A helical minibinder for a Streptomyces DUF2087 domain-containing protein

This site asks a binder to cover a broad, mostly nonpolar patch of helices while also meeting the charged and polar groups around it. Leucines, alanines and aromatic rings make up the middle, and glutamates, arginines and exposed strand backbone lie along the rim. The target is a DUF2087 domain-containing protein from Streptomyces, possibly a single domain of it, and the binder is a 64-residue minibinder that meets it with two helices. All structures and binding outcomes here are computational estimates, and none has been measured.

Target sequence: METDDLPGTAERSRQLIGLLADERRLRAFAAVALGADSAERVAEATGLAAKDTSLALLRLREQGALTVRADGALAVSYDLLRELARQERPTRPSGGDVLATFVRDGRLVRLPAQWTRKKLVLRHIAEQTFEPGVEYPERVVNERLRAWCEASDEIDHVTLRRYLVDLHHLRRSEGVYERLADA

Starting binder sequence: SPNMTPEERAHEKQMQLVEVIRKYLGELLQKIADDPGMSEEKLKEHVKEFVRKVLANLEEIKAQ

The two are predicted to dock like this:
Amino acid sequence: METDDLPGTAERSRQLIGLLADERRLRAFAAVALGADSAERVAEATGLAAKDTSLALLRLREQGALTVRADGALAVSYDLLRELARQERPTRPSGGDVLATFVRDGRLVRLPAQWTRKKLVLRHIAEQTFEPGVEYPERVVNERLRAWCEASDEIDHVTLRRYLVDLHHLRRSEGVYERLADA
Amino acid sequence: SPNMTPEERAHEKQMQLVEVIRKYLGELLQKIADDPGMSEEKLKEHVKEFVRKVLANLEEIKAQ
């Protein structure tokens, strides 16, 4: 039961995919996998500037894709990969009774009034609609959120988008939205 | 599409990369799952193979 606050296995895999779906982070990760065990060696192998190398490695470590050994050397987190492989089998989604009340056929019936239930439904929408770590232009975000609102008279896509930003599922910068990895 | 903004084109390329990584990560995880006694050396070699495949696809995506 210690993992109730962690993302499910399917979401953790999507987080790793989105983390690596960036050229600089992908090249830095690949360099480590191929033997570069320091920031300097990663920068040499990738041709990235020192600042870009440091940012990529920080993000990769924060998300658990890279680890640092006792001697200070960078390594791929092979334990993460074994864990994902052990739990990759489909499992039933949690939160089903609340979701069944407010979501039907991929559409929001209505948004819950109770804050705890509202957060659960909004998290579900974020997870079903946007890949973690991927950037979406505002037009794409709006189209996808309008689809969620098609069965409801009471909530529009602008309100839904605002909730997703306020709850830190999306981050907006200059008209582009990133689906954030779980906080 | 001639209507796409630069941001929309970048998003589409990123989604192509997402699907490439999903495919090869899925294959990697399946190899690990199918071999519970997999040595660390063998796992490292599979990870090297994974990154090489994804990087080759990245170069194809960038060339579009």
């Amino acid at each position: 039961m210690e993992t109730d606050d962690l993302p499910g296995t399917a979401e953790r895999s999507r987080q790793l995919i989105g983390l690596l779906a960036d050229e600089r982070r992908l090249r830095a990760f690949a360099a480590v996998a191929l033997g570069a065990d320091s920031a300097e060696r990663v920068a040499e192998a990738t041709g990235l500037a020192a600042k870009d190398t440091s940012l990529a490695l920080l993000r990769l470590r924060e998300q658990g894709a890279l680890t640092v050994r006792a001697d200070g050397a960078l390594a791929v987190s092979y334990d993460l990969l074994r864990e994902l492989a052990r739990q990759e089998r489909p499992t039933r989604p949690s939160g089903g009774d609340v979701l069944a009340t407010f979501v039907r056929d991929g559409r929001l019936v209505r948004l819950p009034a109770q804050w705890t239930r509202k957060k659960l439904v909004l998290r579900h929408i974020a997870e079903q609609t946007f890949e973690p770590g991927v950037e979406y232009p505002e037009r794409v975000v709006n189209e996808r959120l309008r689809a969620w609102c098609e069965a409801s008279d009471e909530i529009d896509h602008v309100t839904l988008r605002r909730y997703l930003v306020d709850l830190h599922h999306l981050r907006r910068s200059e008209g582009v939205y990133e689906r954030l990895a779980d906080a | 599409s001639p209507n796409m903004t630069p941001e929309e084109r970048a998003h589409e390329k990123q989604m192509q990369l997402v699907e490439v990584i999903r495919k090869y990560l899925g294959e990697l995880l399946q190899k690990i799952a199918d071999d519970p006694g997999m040595s660390e050396e063998k796992l490292k070699e599979h990870v090297k193979e994974f990154v090489r495949k994804v990087l080759a696809n990245l170069e194809e995506i960038k060339a579009q």

In the starting model, the binder's first helix runs from the target's strand residues V134 to P137, across target I17, L20 and A21, to target L81 and A85. The second helix returns past target Y78, crosses the surface formed by target L26, F29, A30, A33 and L34, and ends beside the target's charged E23 and R27. Every swap below is in the binder, and each design is built on and compared with the best design so far.

L58Y, near the end of the second helix, leaves predicted binding about the same. The leucine lies against target E23 and L26, and the tyrosine keeps both contacts while adding a hydrogen bond to E23. A ring tipped with a hydroxyl is a reasonable match for a spot where a leucine adjoins a carboxylate, but the extra bond brings no clear benefit here. The starting design stays in place.

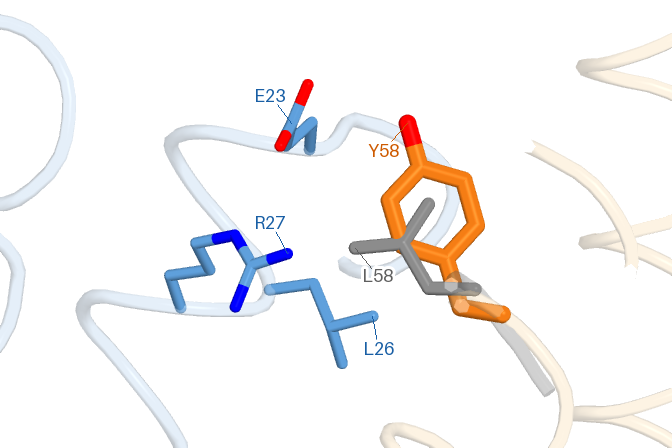
L58Y beside target E23, L26 and R27, with the old side chain in gray, the new one in orange and the target's residues in blue. Each close-up shows one of several predicted models, with close polar atoms joined by dashes; the text goes by what most predictions agree on, which may be fewer bonds.

E12S/L58Y/E60I is a better predicted binder and becomes the best design so far. Y58 again hydrogen bonds to target E23 and rests on target L26. Neither position 12 in the first helix nor position 60 in the second holds a lasting contact, before or after, while binder M15 loses touch with target V134 and binder K62 no longer leans on target E23. Since L58Y alone made no clear difference, the other swaps probably contribute, perhaps by removing negative charge or adjusting the helices. Their separate shares are unknown, and all three are carried forward.

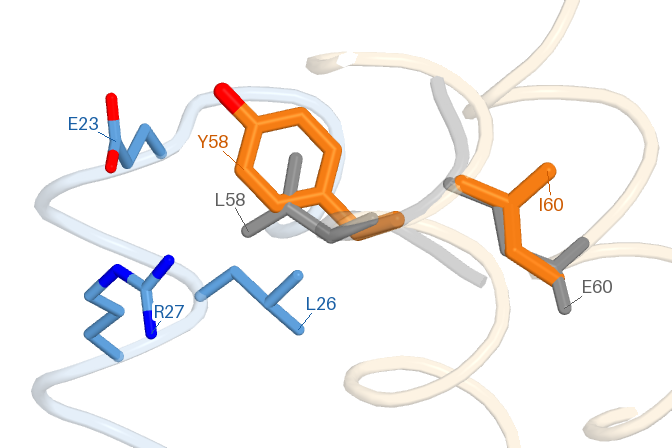
L58Y and E60I, shown with target E23, L26 and R27.

F50V is expected to reduce affinity and is set aside. The phenylalanine reaches from the second helix to target L20, in the nonpolar middle of the site, and valine falls short of it. Binder M15 regains target V134, but the likely gap over L20 seems to matter more. Valine is also a weaker helix former, which may add to the cost.

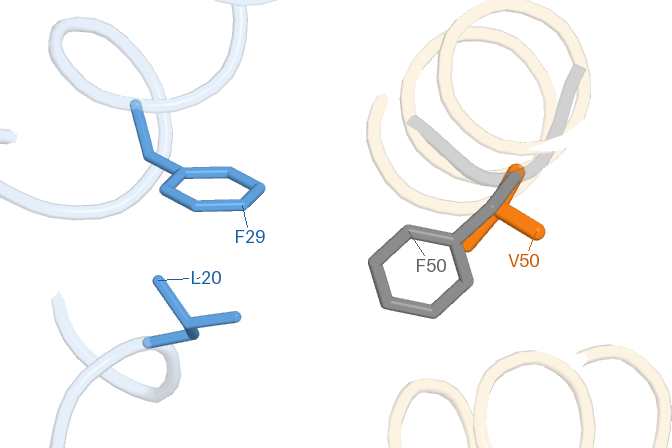
F50V near target L20 and F29.

N57D gives a predicted gain and is kept, so the best design so far now carries E12S/N57D/L58Y/E60I. Neither asparagine nor aspartate at this second-helix position engages the target consistently. The only change in contacts is that binder K62 settles back against target E23. The new charge may act on the end of the helix or through longer-range electrostatics, but the contacts do not establish a cause.

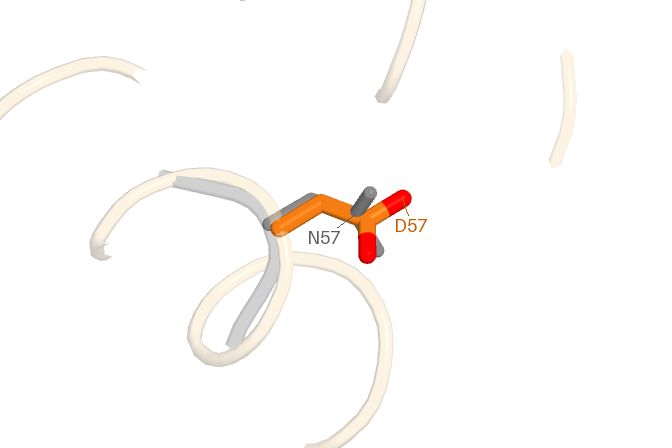
N57D, with no target residue close enough to be drawn.

With K44Y, the design is a poorer predicted binder and is not kept. The lysine, early in the second helix, lies along target Y78, whereas the tyrosine only brushes that ring and target A33, L34 and G35. Contacts shift elsewhere too: binder A33 and R52 pick up target A85 and L34 respectively, while binder Q14 and K62 draw back from target V134 and E23. A bulky, rigid ring may be unable to settle where a flexible chain could.

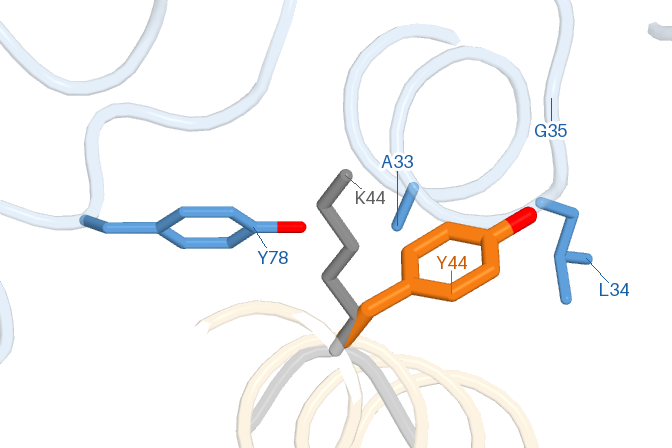
K44Y among target A33, L34, G35 and Y78.

K44V, at the same position, makes no appreciable difference to predicted affinity. Valine keeps the contact with target Y78, and nothing else changes. This suggests that the position supplies a little aliphatic surface to the ring and does not need the lysine's charge. The best design so far retains K44.

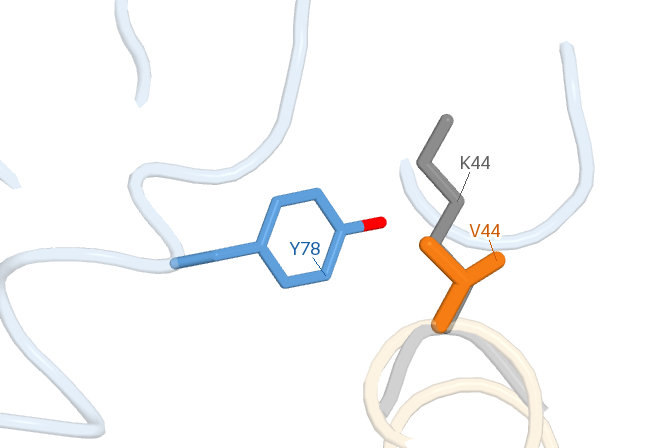
K44V next to target Y78.

E59G brings a large predicted loss and is discarded. The glutamate, late in the second helix, forms a salt bridge with target R27, and glycine offers nothing in its place. Binder K62 also moves away from R27, but relief from that like-charge pairing evidently does not compensate. Glycine both removes the ion pair and tends to loosen a helix, here directly beside binder Y58, so this design cannot separate the two effects.

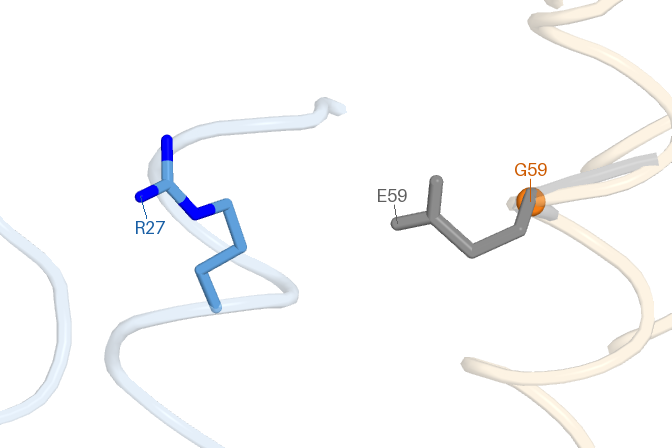
E59G opposite target R27.

For Q30H/M38I/K48A, predicted binding is essentially unchanged, and the swaps are not adopted. Position 30 in the first helix stays clear of the target. In the loop, isoleucine preserves the hydrogen bond that M38 makes to target R82, as is plausible for a bond made through the binder's backbone. In the second helix, alanine only grazes target L34, which the lysine covered. Binder E40 gains target Y78, while binder Q14 and I32 lose target V134 and R82. The combination is tolerated, though small effects could be cancelling.

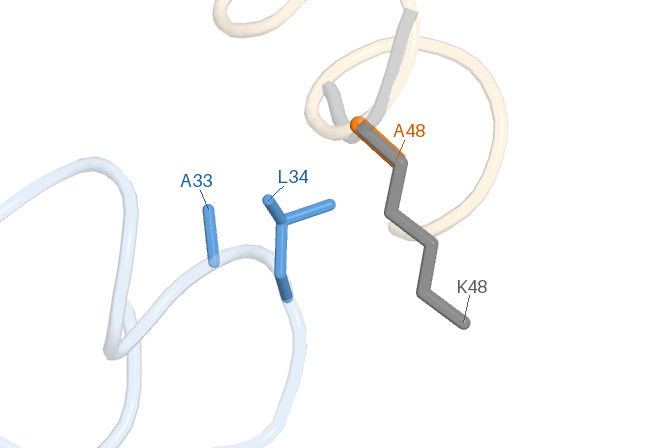
K48A alongside target A33 and L34.

L17V/Q30R/K44L also comes out level in predicted affinity and is not carried forward. In the first helix, binder L17 spans target A21 and L26, and the shorter valine reaches only A21. Arginine at position 30 finds no partner on the target. Leucine at position 44 stays against target Y78, consistent with an aliphatic side chain sufficing there. Binder E40 joins it on that ring as binder V47 leaves, and binder K62 eases off target E23.

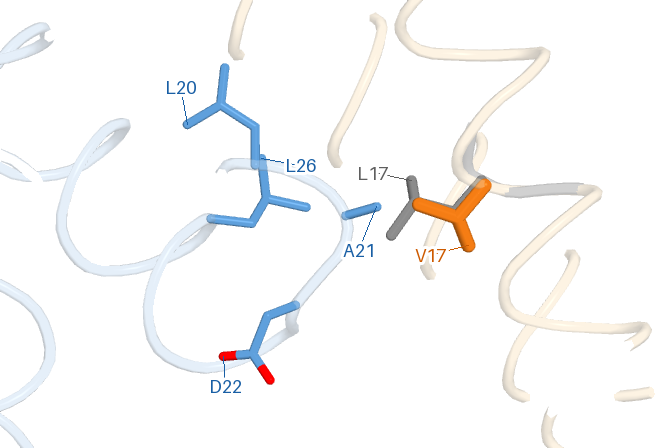
L17V with target L20, A21, D22 and L26.

Y58A is expected to reduce affinity sharply, so the tyrosine stays. Alanine gives up the hydrogen bond and surface contact with target E23 and keeps only a glancing touch on target L26. The neighbouring salt bridge from binder E59 to target R27 disappears as well. Because alanine is a good helix former, the likelier explanation is that the large side chain helps seat this end of the helix on the target.

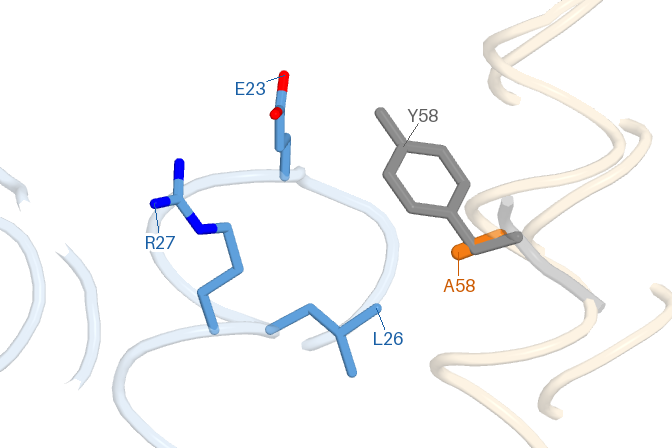
Y58A facing target E23, L26 and R27.

K23F/K42A/Y58L yields neither a predicted gain nor a loss, and the best design so far stands. The modelled pose shifts, however. In the first helix, binder K23 had no regular partner, but F23 meets target T116 and L120, and its backbone hydrogen bonds to target R92. Binder D57 forms a salt bridge with target K119. Position 42 remains out of contact, and L58 touches target E23 without the tyrosine's hydrogen bond or its reach to target L26. Binder E8 loses its salt bridge with target R139, and binder H11 lets go of target E135 and Y136. New contacts may be offsetting lost ones, so the result says little about any single swap.

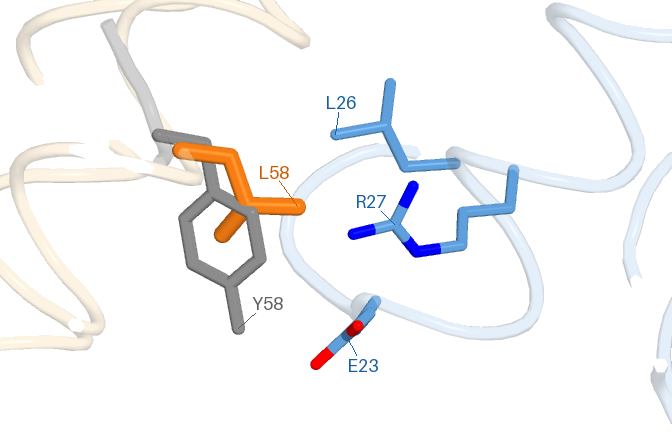
Y58L with target E23, L26 and R27, the old binder laid onto the new pose.

R22L has no clear effect on predicted binding and is not retained. The arginine in the first helix lies across target I17 and forms a salt bridge with target E131, and leucine keeps only the I17 contact. The ion pair therefore appears dispensable when nonpolar cover remains, as is often the case for salt bridges exposed to water.

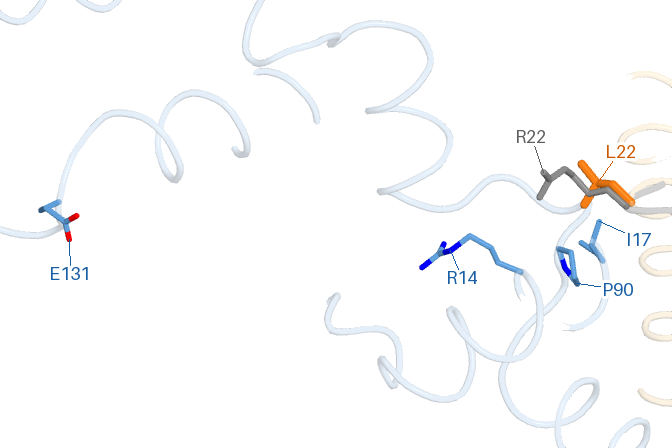
R22L amid target R14, I17, P90 and E131.

V51Y makes a much poorer predicted binder and is dropped. The valine, midway along the second helix, nests among target F29, A30, A33 and L34. Tyrosine contacts only A30 and L34, and farther along the helix, binder L55 loses target A30 and binder Y58 loses target L26. A new contact between binder M15 and target E131 does not make up the difference. The ring is probably too large for this shallow hollow and props the helix away from the surface.

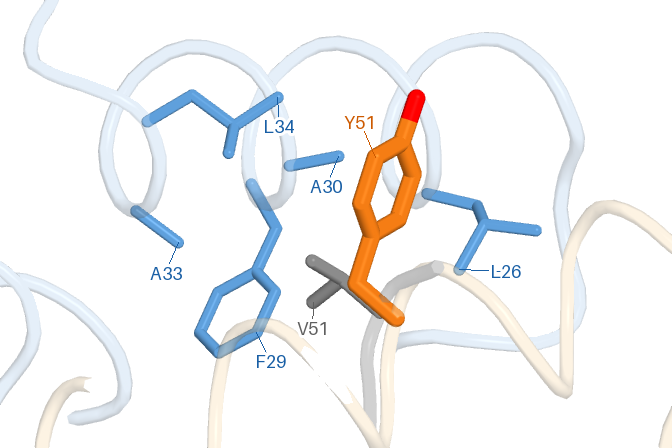
V51Y against target L26, F29, A30, A33 and L34.

A predicted loss follows from L28V, which is likewise left behind. The leucine in the first helix only skims target L81, and valine does not reach it. Binder M15 and E40 gain contacts with target E131 and Y78, so the interface changes explain the result poorly. The leucine may help hold the binder's helices together, or the beta-branched valine may be less comfortable in a helix.

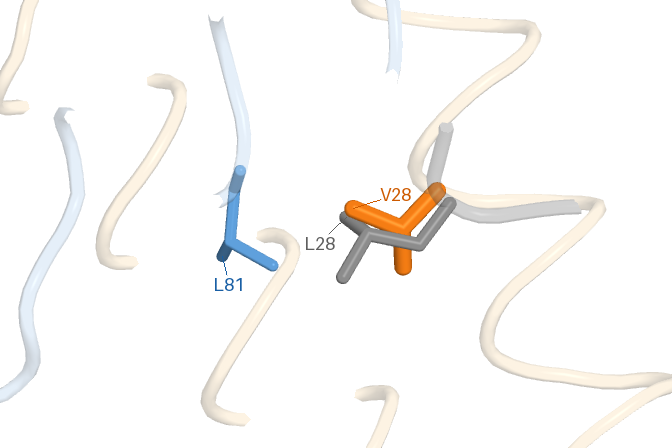
L28V near target L81.

S39I/E59R/K62R is about as good a predicted binder as the best design so far, and does not replace it. Loop position 39 makes only marginal contact with target R82 as either residue. R59 loses the salt bridge to target R27, while R62 keeps a salt bridge to target E23 and avoids the lysine's close approach to R27. Binder E40 gains target Y78. The bridge from position 59 can thus be spared in this combination, which suggests that the glycine's cost came at least partly from helix flexibility, although the accompanying swaps may be compensating here.

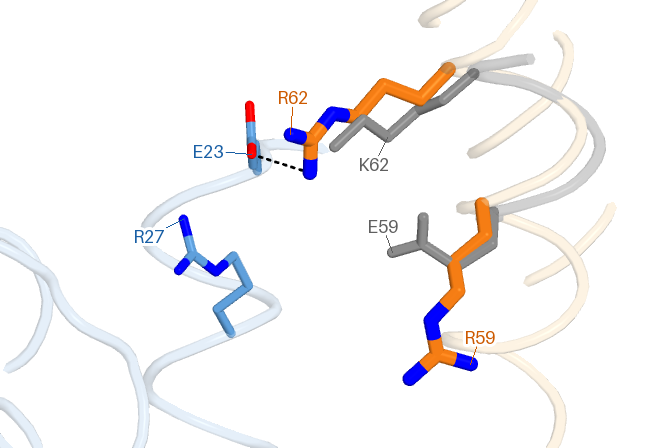
E59R and K62R opposite target E23 and R27.

E7F/Q14I/V47L is expected to reduce affinity and is not taken up. In the first helix, phenylalanine at position 7 extends the glutamate's contact with target P137 to Y136 and V176. Isoleucine at position 14 touches target A21 but cannot make the glutamine's hydrogen bond to that residue's backbone, and it loses target V134. In the second helix, leucine at position 47 adds target F29 and A33 to the valine's V76 and Y78, and binder E40 also gains Y78. Broader nonpolar contact is not enough in this design. Leaving a backbone polar group against isoleucine, or crowding at position 47, could be responsible, but no swap is isolated.

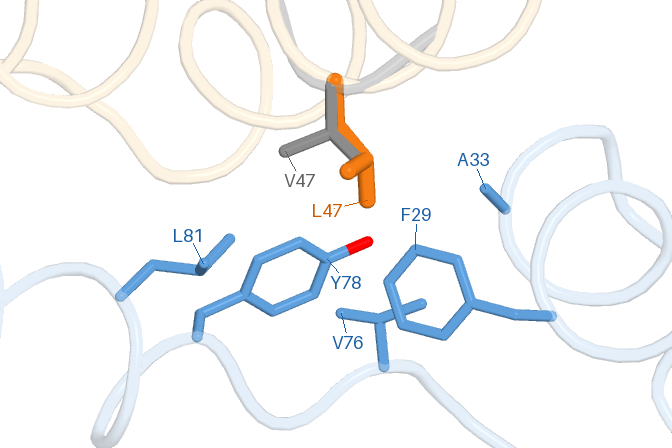
V47L among target F29, A33, V76, Y78 and L81.

Predicted affinity holds steady with Q14N/L55M/K62S, and the best design so far is unchanged. The shorter asparagine loses the hydrogen bond to target A21 and sits at the edge of contact with A21 and V134. Methionine covers target L26, R27 and A30 just as the leucine does in the second helix, and binder R52 gains target L34. Serine at position 62 gives up both the salt bridge to target E23 and the unfavorable proximity to target R27, which may roughly cancel. The glutamine's hydrogen bond is not essential in this setting, so its absence alone may not explain the preceding design.

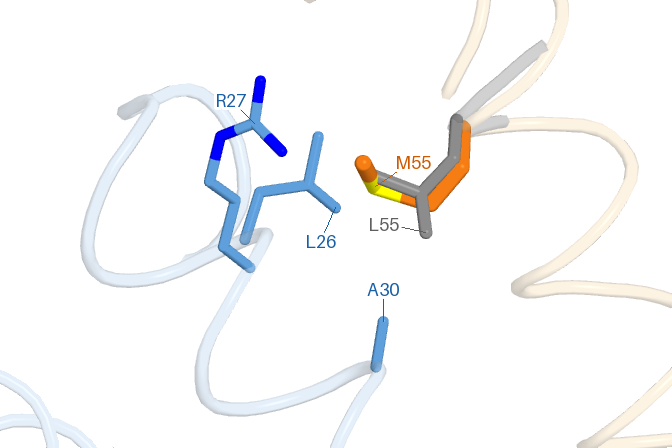
L55M over target L26, R27 and A30.

Y58L on its own produces a large predicted loss, and the tyrosine is kept. Leucine still touches target E23 but lacks both the hydrogen bond and the contact with target L26. This contrasts with the starting design, where leucine did reach L26 and the two residues performed alike. The value of tyrosine seems to depend on the surrounding sequence, plausibly because the other retained swaps alter how this end of the helix sits. It also supports the idea that the accompanying swaps compensated in K23F/K42A/Y58L.

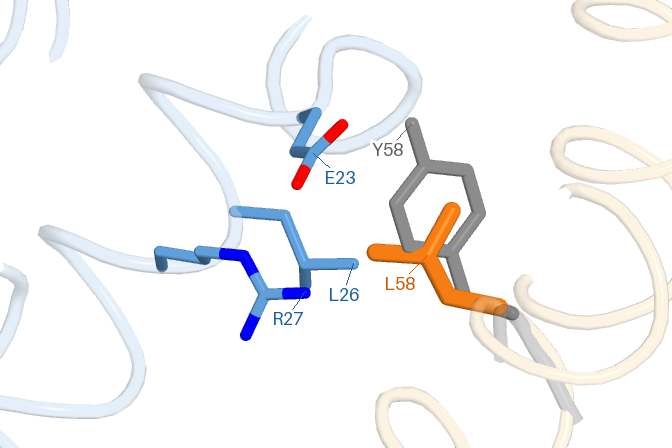
Y58L beside target E23, L26 and R27.

The best design overall is E12S/N57D/L58Y/E60I. It is a far better predicted binder than the start, and its interface is modelled with confidence. Of its swaps, only L58Y makes sustained contact with the target.

Final binder sequence: SPNMTPEERAHSKQMQLVEVIRKYLGELLQKIADDPGMSEEKLKEHVKEFVRKVLADYEIIKAQ

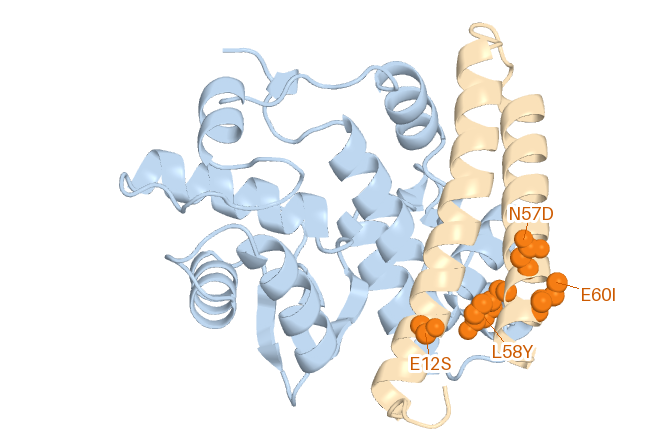
The whole final complex, with the target in pale blue, the binder in pale orange and the side chains that differ from the start as orange spheres.

For this target, the predictions favor a second helix whose side chains are closely sized to the surface beneath them. Binder position 50 wants a large hydrophobic residue such as phenylalanine to reach target L20. Position 51 wants a compact one such as valine for the hollow between target F29, A30, A33 and L34. In the final sequence, position 58 wants tyrosine, which covers target L26 and hydrogen bonds to target E23. Position 44 accepts lysine or an aliphatic residue against target Y78, and position 59 does well with glutamate facing target R27, though arginine is tolerated in combination. Binder V18, I21, L25, L29 and I32 provide the first helix's nonpolar face, but were never varied.

The predictions also favor keeping L28 and D57, along with S12 and I60 as a pair, despite their having little or no direct contact. The rim salt bridges from binder positions 22 and 62 appear more negotiable. They argue against tyrosine at 44 or 51, valine at 28 or 50, alanine or a lone return to leucine at 58, and glycine at 59.